The target is the ATP synthase epsilon chain from Acetobacteraceae.

Target sequence: MPLRVEIVSPAKRLVDRQVDMVVVPGMEGNIAAMPGRAPLMLQLRGGVVALYENEKIIDRYFVDGGFVDMGADHCTILADSARLMHELSADKAKDRLQELENDLAHVGSRAEDPYDAYDRLRAEIQKAQAEIEASEGHH

Starting nanobody (VHH): EVQLVESGGGLVQPGGSLTLSCAASGFTSSISLAAWYRQAPGKKRELVAYITSYGGIAYMKSVKGRFTISRDNAKNSVYLQMNSLRAEDTAVYYCAALFEGDPDSYWGQGTLVTVSS

The two are predicted to dock like this:
Amino acid sequence: MPLRVEIVSPAKRLVDRQVDMVVVPGMEGNIAAMPGRAPLMLQLRGGVVALYENEKIIDRYFVDGGFVDMGADHCTILADSARLMHELSADKAKDRLQELENDLAHVGSRAEDPYDAYDRLRAEIQKAQAEIEASEGHH
Amino acid sequence: EVQLVESGGGLVQPGGSLTLSCAASGFTSSISLAAWYRQAPGKKRELVAYITSYGGIAYMKSVKGRFTISRDNAKNSVYLQMNSLRAEDTAVYYCAALFEGDPDSYWGQGTLVTVSS
């Protein structure tokens, strides 16, 4: 029984196809969407979405966070951005990570809304770290 | 050609309410996903809420419990009911939609919401 997977970015629907299973990077860990699963809506961290057919990964996409709506016959991912694995840049992600870490070090000195600012910066740091890991793991 | 037009923005006092509407025209198929985004000055555009044709609904944390997204397929419209508005909700709000069988996202031009005393 197939599962319809959609990966949507702000610009377009990047993926719309039938697969056997999808693994998504949930905030609390990877979660599989497969036929017969109970409805689940959750937030995604930065990481790799893997599409499976016949127990093999057939495609991978890197998402910079977002949300997933999954059920018995569908998995719809609304991503902030989505890229093919070869579009990732460890060097650019490392530069962004350094800038974010500098920004994080100065949050308290700015005295705006430090609690909310820490949360947002930590999320952006996670996305940069995940991109580095994903791009270096594939060489 | 598909067009989305937002309406309902304006100036409102803190604690007030607004209903944003997004009307679609020129489509040839049903909406598969609709979303509201917002962009405050100097900030990145962020997802506020979305609704899928499967009935899935999600909200960003800061608006959950205060905002409600809904859709009316007969009118090809998407709504955002905003209650208990706060100064930090001030932004340009954008409607976005995807249609079955169409790979493109369509975006409105935005409607300004200002929350100020």
């Amino acid at each position: 029984m197939p599962l319809r997977v959609e990966i949507v970015s702000p610009a377009k629907r990047l993926v719309d196809r039938q697969v056997d299973m999808v693994v998504v990077p949930g905030m609390e860990g990877n979660i599989a969407a497969m036929p017969g699963r109970a409805p689940l809506m959750l937030q995604l961290r930065g990481g790799v979405v893997a599409l499976y057919e016949n127990e093999k990964i057939i495609d991978r996409y890197f998402v910079d966070g977002g949300f997933v709506d999954m059920g018995a016959d569908h998995c719809t991912i609304l991503a902030d951005s989505a890229r093919l694995m070869h579009e990732l840049s460890a060097d650019k992600a490392k530069d962004r990570l350094q800038e974010l870490e500098n920004d994080l070090a100065h949050v308290g000195s700015r005295a705006e809304d430090p609690y909310d600012a820490y949360d947002r910066l930590r999320a952006e740091i996670q996305k940069a770290q995940a991109e580095i890991e994903a791009s270096e793991g594939h060489h | 050609e598909v067009q989305l037009v937002e309406s309902g923005g304006g100036l409102v006092q803190p604690g007030g309410s607004l209903t944003l509407s997004c009307a679609a025209s020129g489509f040839t198929s049903s909406i598969s996903l609709a979303a509201w985004y917002r962009q405050a000055p100097g900030k990145k555009r962020e997802l506020v809420a979305y609704i899928t044709s499967y009935g899935g609904i999600a909200y960003m944390k800061s608006v959950k419990g205060r905002f409600t997204i809904s859709r009316d397929n007969a009118k090809n419209s998407v709504y955002l009911q905003m209650n208990s508005l706060r100064a930090e909700d001030t932004a340009v709000y954008y409607c976005a939609a995807l249609f079955e069988g169409d790979p493109d996202s369509y975006w409105g031009q935005g409607t300004l919401v200002t929350v100020s005393s």

Every structure described here, and every gain, loss or lack of change in binding, is a computational estimate rather than a measurement.

Round 1 tries Y54W in the nanobody's CDR2 (numbering runs sequentially along each chain). The tyrosine hydrogen-bonds to target R4 and rests against target H74. The swap is predicted to weaken binding sharply. The model cannot place this variant reliably, so there are no new contacts to inspect, but the larger indole probably cannot reproduce the bond made by the tyrosine hydroxyl. The starting design remains the template, meaning the best design so far, on which the next swap is made.

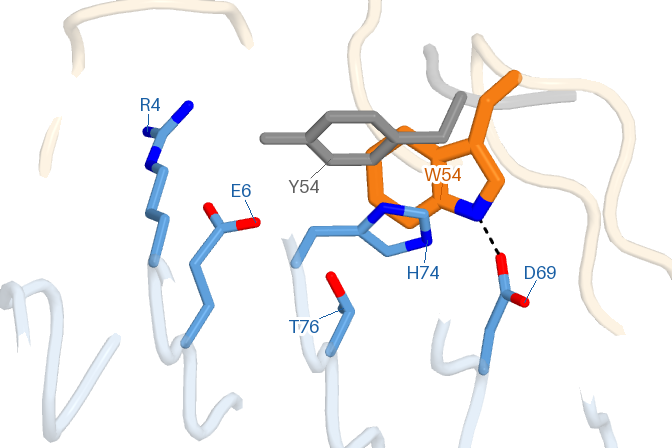
Y54W near target R4, D69 and H74, with the old side chain in gray, the new one in orange and target residues in blue. Dashes in these pictures mark polar contacts in a single prediction; the description keeps to bonds found in a majority of the models.

Round 2, Y54Q, replaces the same partner of target R4 and H74 with a flexible amide. This variant is much less likely to bind, by the model, and is dropped. Again no dependable pose emerges. Glutamine can form hydrogen bonds, so polarity alone seems insufficient without tyrosine's reach and flat ring.

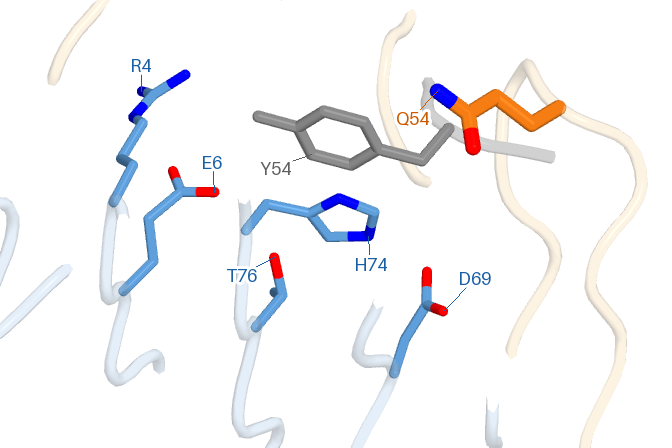
Y54Q with target R4, D69 and H74 nearby.

In round 3, T52A removes a CDR2 hydroxyl that hydrogen-bonds to target D69. The swap is predicted to be strongly deleterious, and the template keeps T52. Alanine makes no consistent contact and the nanobody shifts, so that Y54 loses its bond to target R4 and S105, over in CDR3, loses its bond to the backbone of target P10. This suggests that the small threonine helps hold the whole binding face in register.

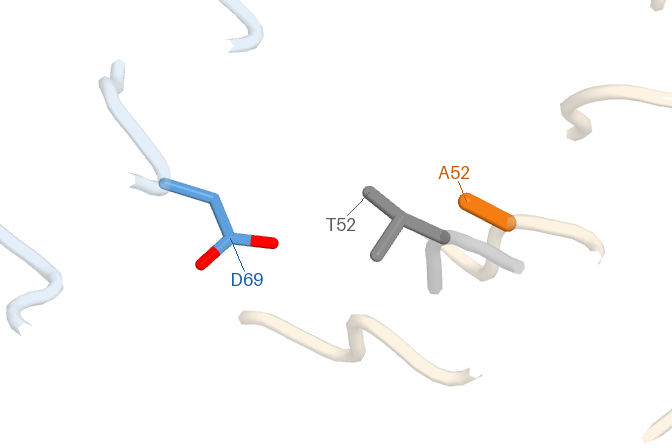
T52A beside target D69.

Round 4 reverses a charge in CDR3 with E100K, where the glutamate forms a salt bridge with target R4. The result is expected to be a far weaker binder, so E100 stays. No trustworthy complex is obtained, but the likely cause is that an attraction to the arginine has become a repulsion.

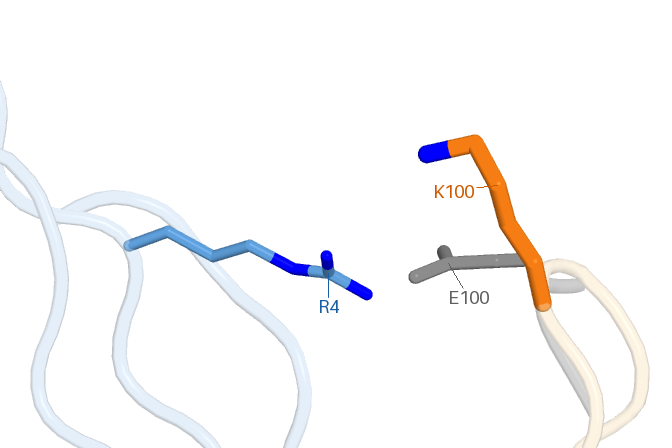
E100K laid onto the template's pose, next to target R4.

Round 5 is S105T. This CDR3 serine hydrogen-bonds to the backbone of target P10, and it both touches target A11 and pairs with it backbone to backbone. The swap is predicted to strengthen binding, and it joins the template. Threonine keeps both A11 interactions, now sits against P10, and hydrogen-bonds to the backbone of target S9 and K12. Its extra methyl probably improves the fit against this loop, while the branched side chain may hold the hydroxyl in a more useful orientation.

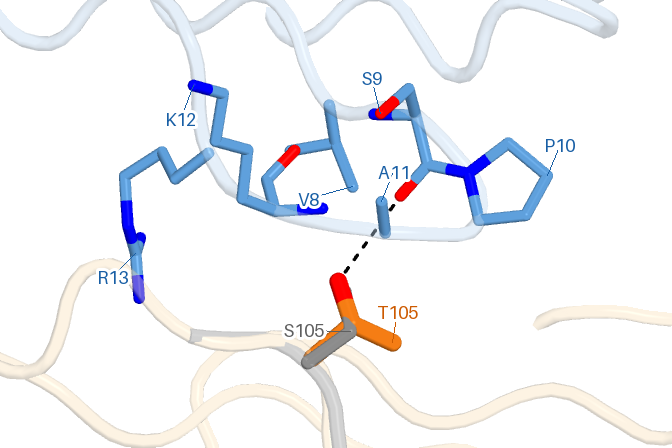
S105T against the target segment from V8 to R13.

Round 6 tests T105Y, putting an aromatic ring in place of the threonine that engages target S9 through K12. Binding is predicted to diminish, and T105 is retained. Tyrosine lies against target S9 and P10 but makes none of the backbone hydrogen bonds. Its hydroxyl is presumably too far out to serve a loop this close.

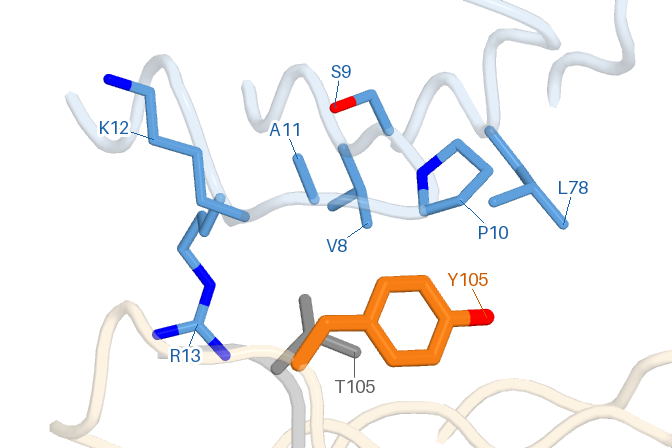
T105Y with target S9, P10, A11, K12 and L78.

In round 7 the swap is T105D, which exchanges the hydroxyl bonded to the backbone of target S9 and K12 for a carboxylate. By the model, this design is far less likely to bind, and it is set aside. Its placement is uncertain. A plausible explanation is that charged aspartate cannot donate a side-chain hydrogen bond to backbone carbonyls and is costly to bury beside them.

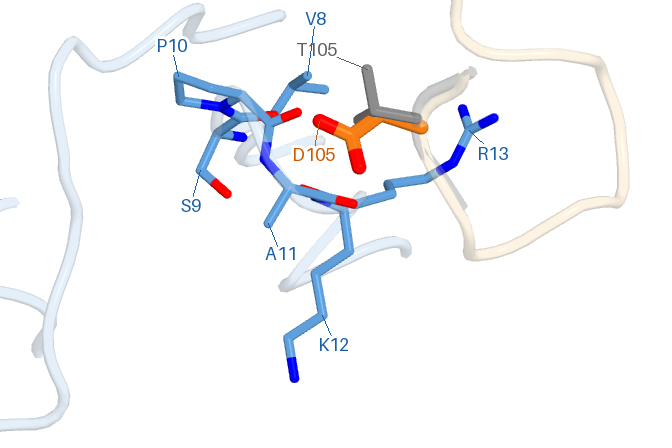
T105D overlaid on the template's pose, alongside target V8 through R13.

Round 8 repeats Y54W, now on the template carrying T105, where Y54 still contacts target R4 and H74. The swap is again predicted to be highly deleterious and is not kept. This time there is a pose to read: tryptophan hydrogen-bonds to target D69 and H74 and leans on H74 and T76. However, the R4 bond is gone, and binder T52 no longer presses against D69. The new contacts apparently do not repay what the bulky ring displaces.

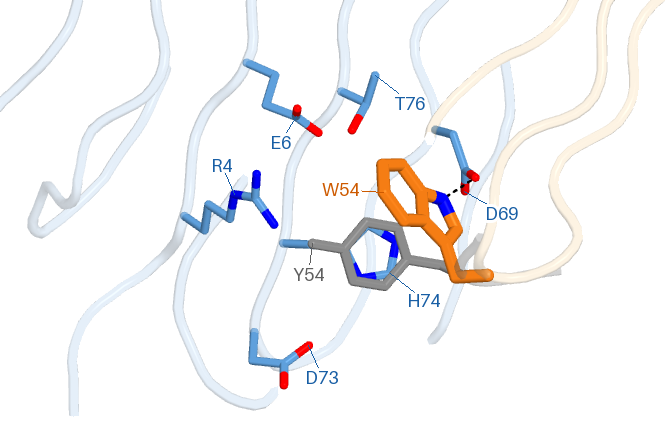
Y54W among target R4, D69, H74 and T76.

Round 9, Y54S, keeps a hydroxyl but removes the ring that lies on target H74 and carries that hydroxyl out to target R4. It is predicted to weaken binding greatly, leaving the template unchanged. Serine only grazes target D69 and H74, and seems too short to do either of tyrosine's jobs.

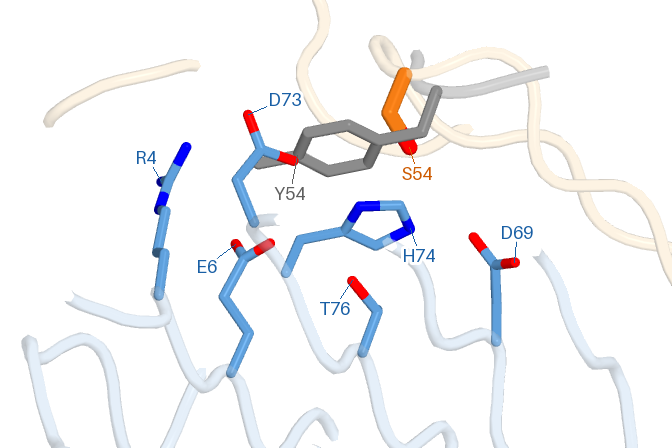
Y54S shown with target R4, D69 and H74.

With Y54H, round 10 offers a smaller polar ring at the position that contacts target R4 and H74. The variant is expected to be a weaker binder, though the loss is milder than with tryptophan, glutamine or serine. Histidine preserves the packing against H74 but lacks the bond to R4. A ring of modest size thus appears to supply part of what is needed, while tyrosine, which stays, supplies both parts.

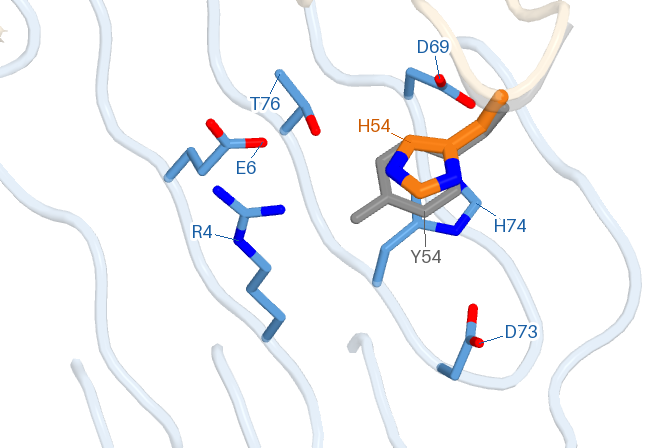
Y54H in the neighborhood of target R4, H74 and T76.

Round 11 tries T105F, replacing the threonine that touches target P10 and A11 and bonds to the surrounding backbone. The swap is predicted to diminish binding and is not adopted. Phenylalanine covers target V8, S9 and P10 without forming hydrogen bonds. On this template, the added nonpolar contact seems not to make up for their loss.

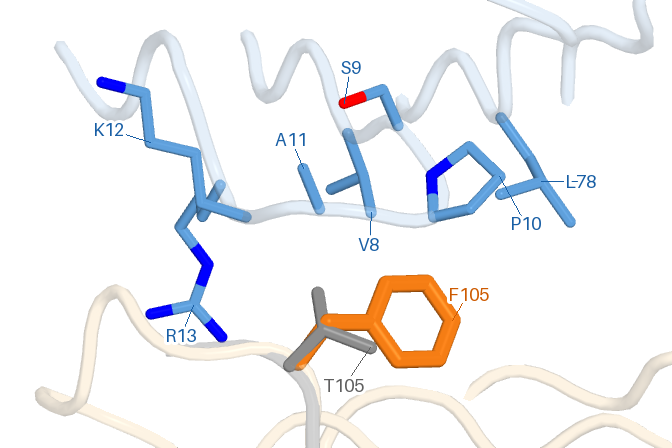
T105F beside target V8, S9, P10 and A11.

Round 12 moves to CDR1 with S32R, where the serine hydrogen-bonds to target R13. The change is predicted to be deleterious, so S32 remains. Arginine gains a salt bridge with target E6 and a hydrogen bond to target T76, but it gives up the R13 bond and brings its positive charge close to target R4. Repulsion or crowding near R4, the partner of binder Y54 and E100, may outweigh the gains.

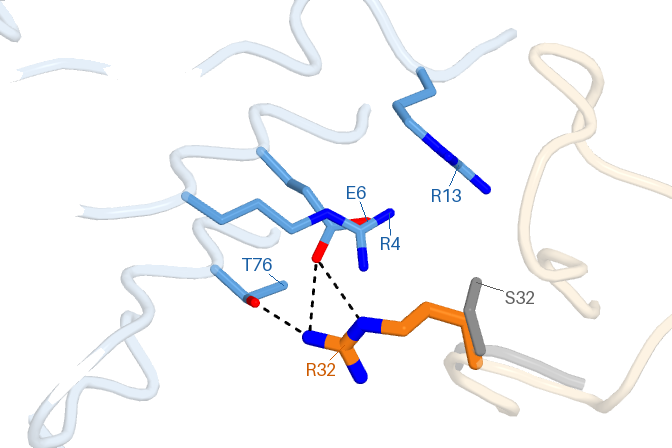
S32R among target R4, E6, R13 and T76.

Round 13, S32G, removes the side chain that bonds to target R13 altogether. The effect is predicted to be neutral, and the template stays as it is. Glycine has no lasting contact with the target, which implies that the serine's bond contributes little. It also suggests that the penalty for arginine comes from what it introduces rather than from the loss of serine.

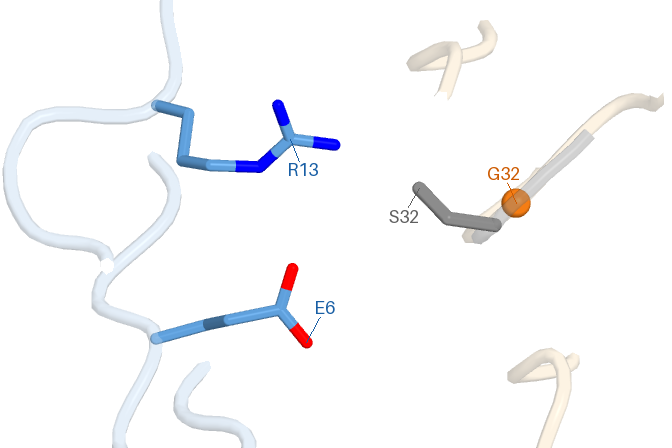
S32G near target E6 and R13.

In round 14, D102E lengthens a CDR3 residue whose backbone hydrogen-bonds to target R13. The variant is about as likely to bind as the template, by the model, and is not carried forward. Glutamate makes the same bond, and a main-chain contact probably depends little on which acidic side chain is attached.

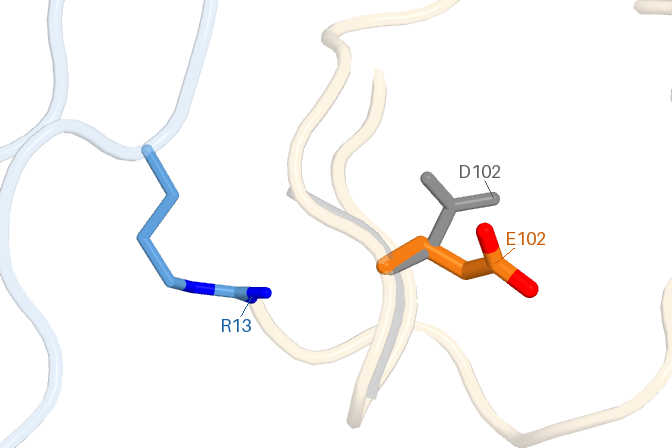
D102E next to target R13.

Round 15 is Y50F in CDR2, where the tyrosine sits on target M41, F67 and L78. The swap is predicted to boost binding, so the template now carries F50 along with T105. Phenylalanine touches the same residues, and the contacts alone do not explain the gain. Since these strand residues form a hydrophobic patch, a reasonable guess is that the ring does the useful work and the hydroxyl is costly to strip of water.

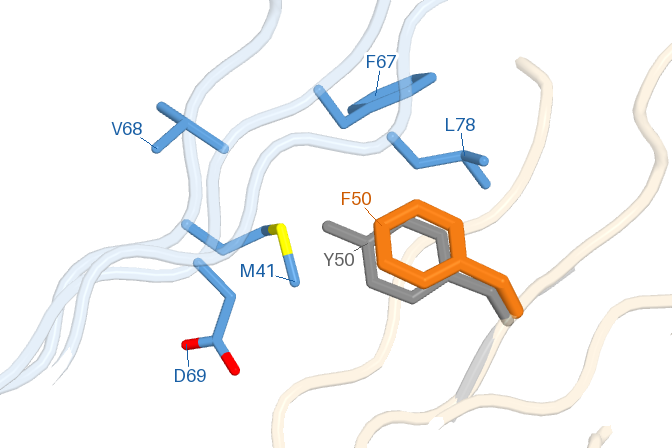
Y50F over target M41, F67 and L78.

Round 16 follows with F50L, trading the ring on target M41, F67 and L78 for a smaller aliphatic side chain. This is predicted to be neutral, and F50 stays. Leucine keeps F67 and L78 but loses M41, while a salt bridge appears elsewhere between binder E46 and target R120. The patch seems to accept a nonaromatic hydrophobe, although the new bridge could be masking some loss of packing.

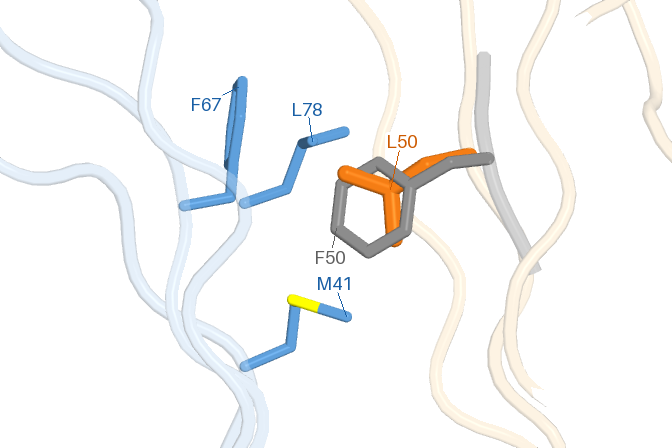
F50L facing target M41, F67 and L78.

Round 17 revisits T105F with F50 in place, the threonine still making its contacts along target S9 through K12. Here the variant is expected to bind about as well as the template, which keeps T105. Phenylalanine again forfeits the hydrogen bonds, but now rests on target S9, P10 and L78. Binder Y37 also comes against P10, and binder K44 is no longer close to the like-charged target R96. These adjustments may offset the lost bonds, which would explain the difference from round 11.

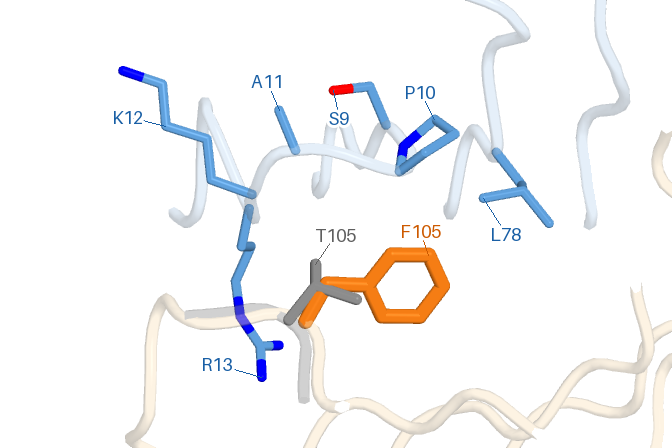
T105F with target S9, P10, A11 and L78.

Round 18 tests G56R in CDR2, where the glycine only brushes target M41 and D69. The swap is predicted to weaken binding severely and is discarded. Arginine forms a salt bridge with D69 and lies along target P39, M41 and D69, but binder Y54 loses its bond to target R4 and binder A58 comes off M41. Making room for the long side chain probably pushes CDR2 out of its favored position.

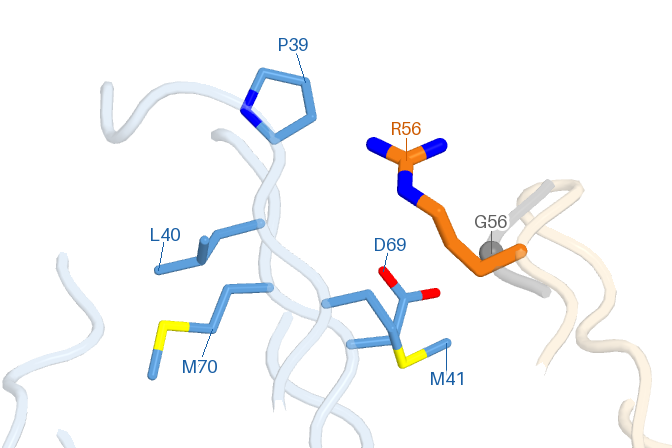
G56R near target P39, M41 and D69.

The best design overall is the round 15 template, with Y50F and S105T. Each swap is predicted to be beneficial in its own round, and the design carrying both is expected to be a much stronger binder than the starting nanobody, with a confidently modelled interface.

Final sequence: EVQLVESGGGLVQPGGSLTLSCAASGFTSSISLAAWYRQAPGKKRELVAFITSYGGIAYMKSVKGRFTISRDNAKNSVYLQMNSLRAEDTAVYYCAALFEGDPDTYWGQGTLVTVSS

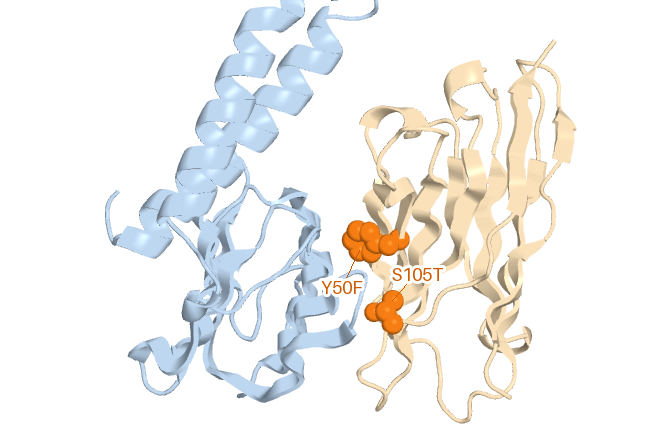
The whole final complex, with the target in pale blue, the nanobody in pale orange and its changed side chains, F50 and T105, as orange spheres.

For this target, the predictions favor a binder that covers the hydrophobic strand patch while keeping a few well-placed polar contacts. Binder L47, F50 and A58 cover the patch formed by target M41, F67 and L78, and position 50 does best with a nonpolar side chain, either phenylalanine or leucine. The sensitive polar positions are binder T52, whose hydroxyl meets target D69, binder Y54, which spans target H74 and R4, and binder E100, whose negative charge pairs with R4. At the target loop around P10 and A11, threonine is the most dependable choice for position 105, with phenylalanine matching it only on the F50 template. Binder L98, F99, P103 and W107 also contact the target stretch from V8 to R13, though their contributions are untested, while position 32 tolerates glycine and position 102 tolerates glutamate.

The predictions argue against positive charge near target R4, aspartate at binder position 105, any of the tested replacements for Y54, and a bulky residue such as arginine in place of G56. A new salt bridge or hydrogen bond appears to be a poor trade here when it disturbs the contacts that already position the nanobody.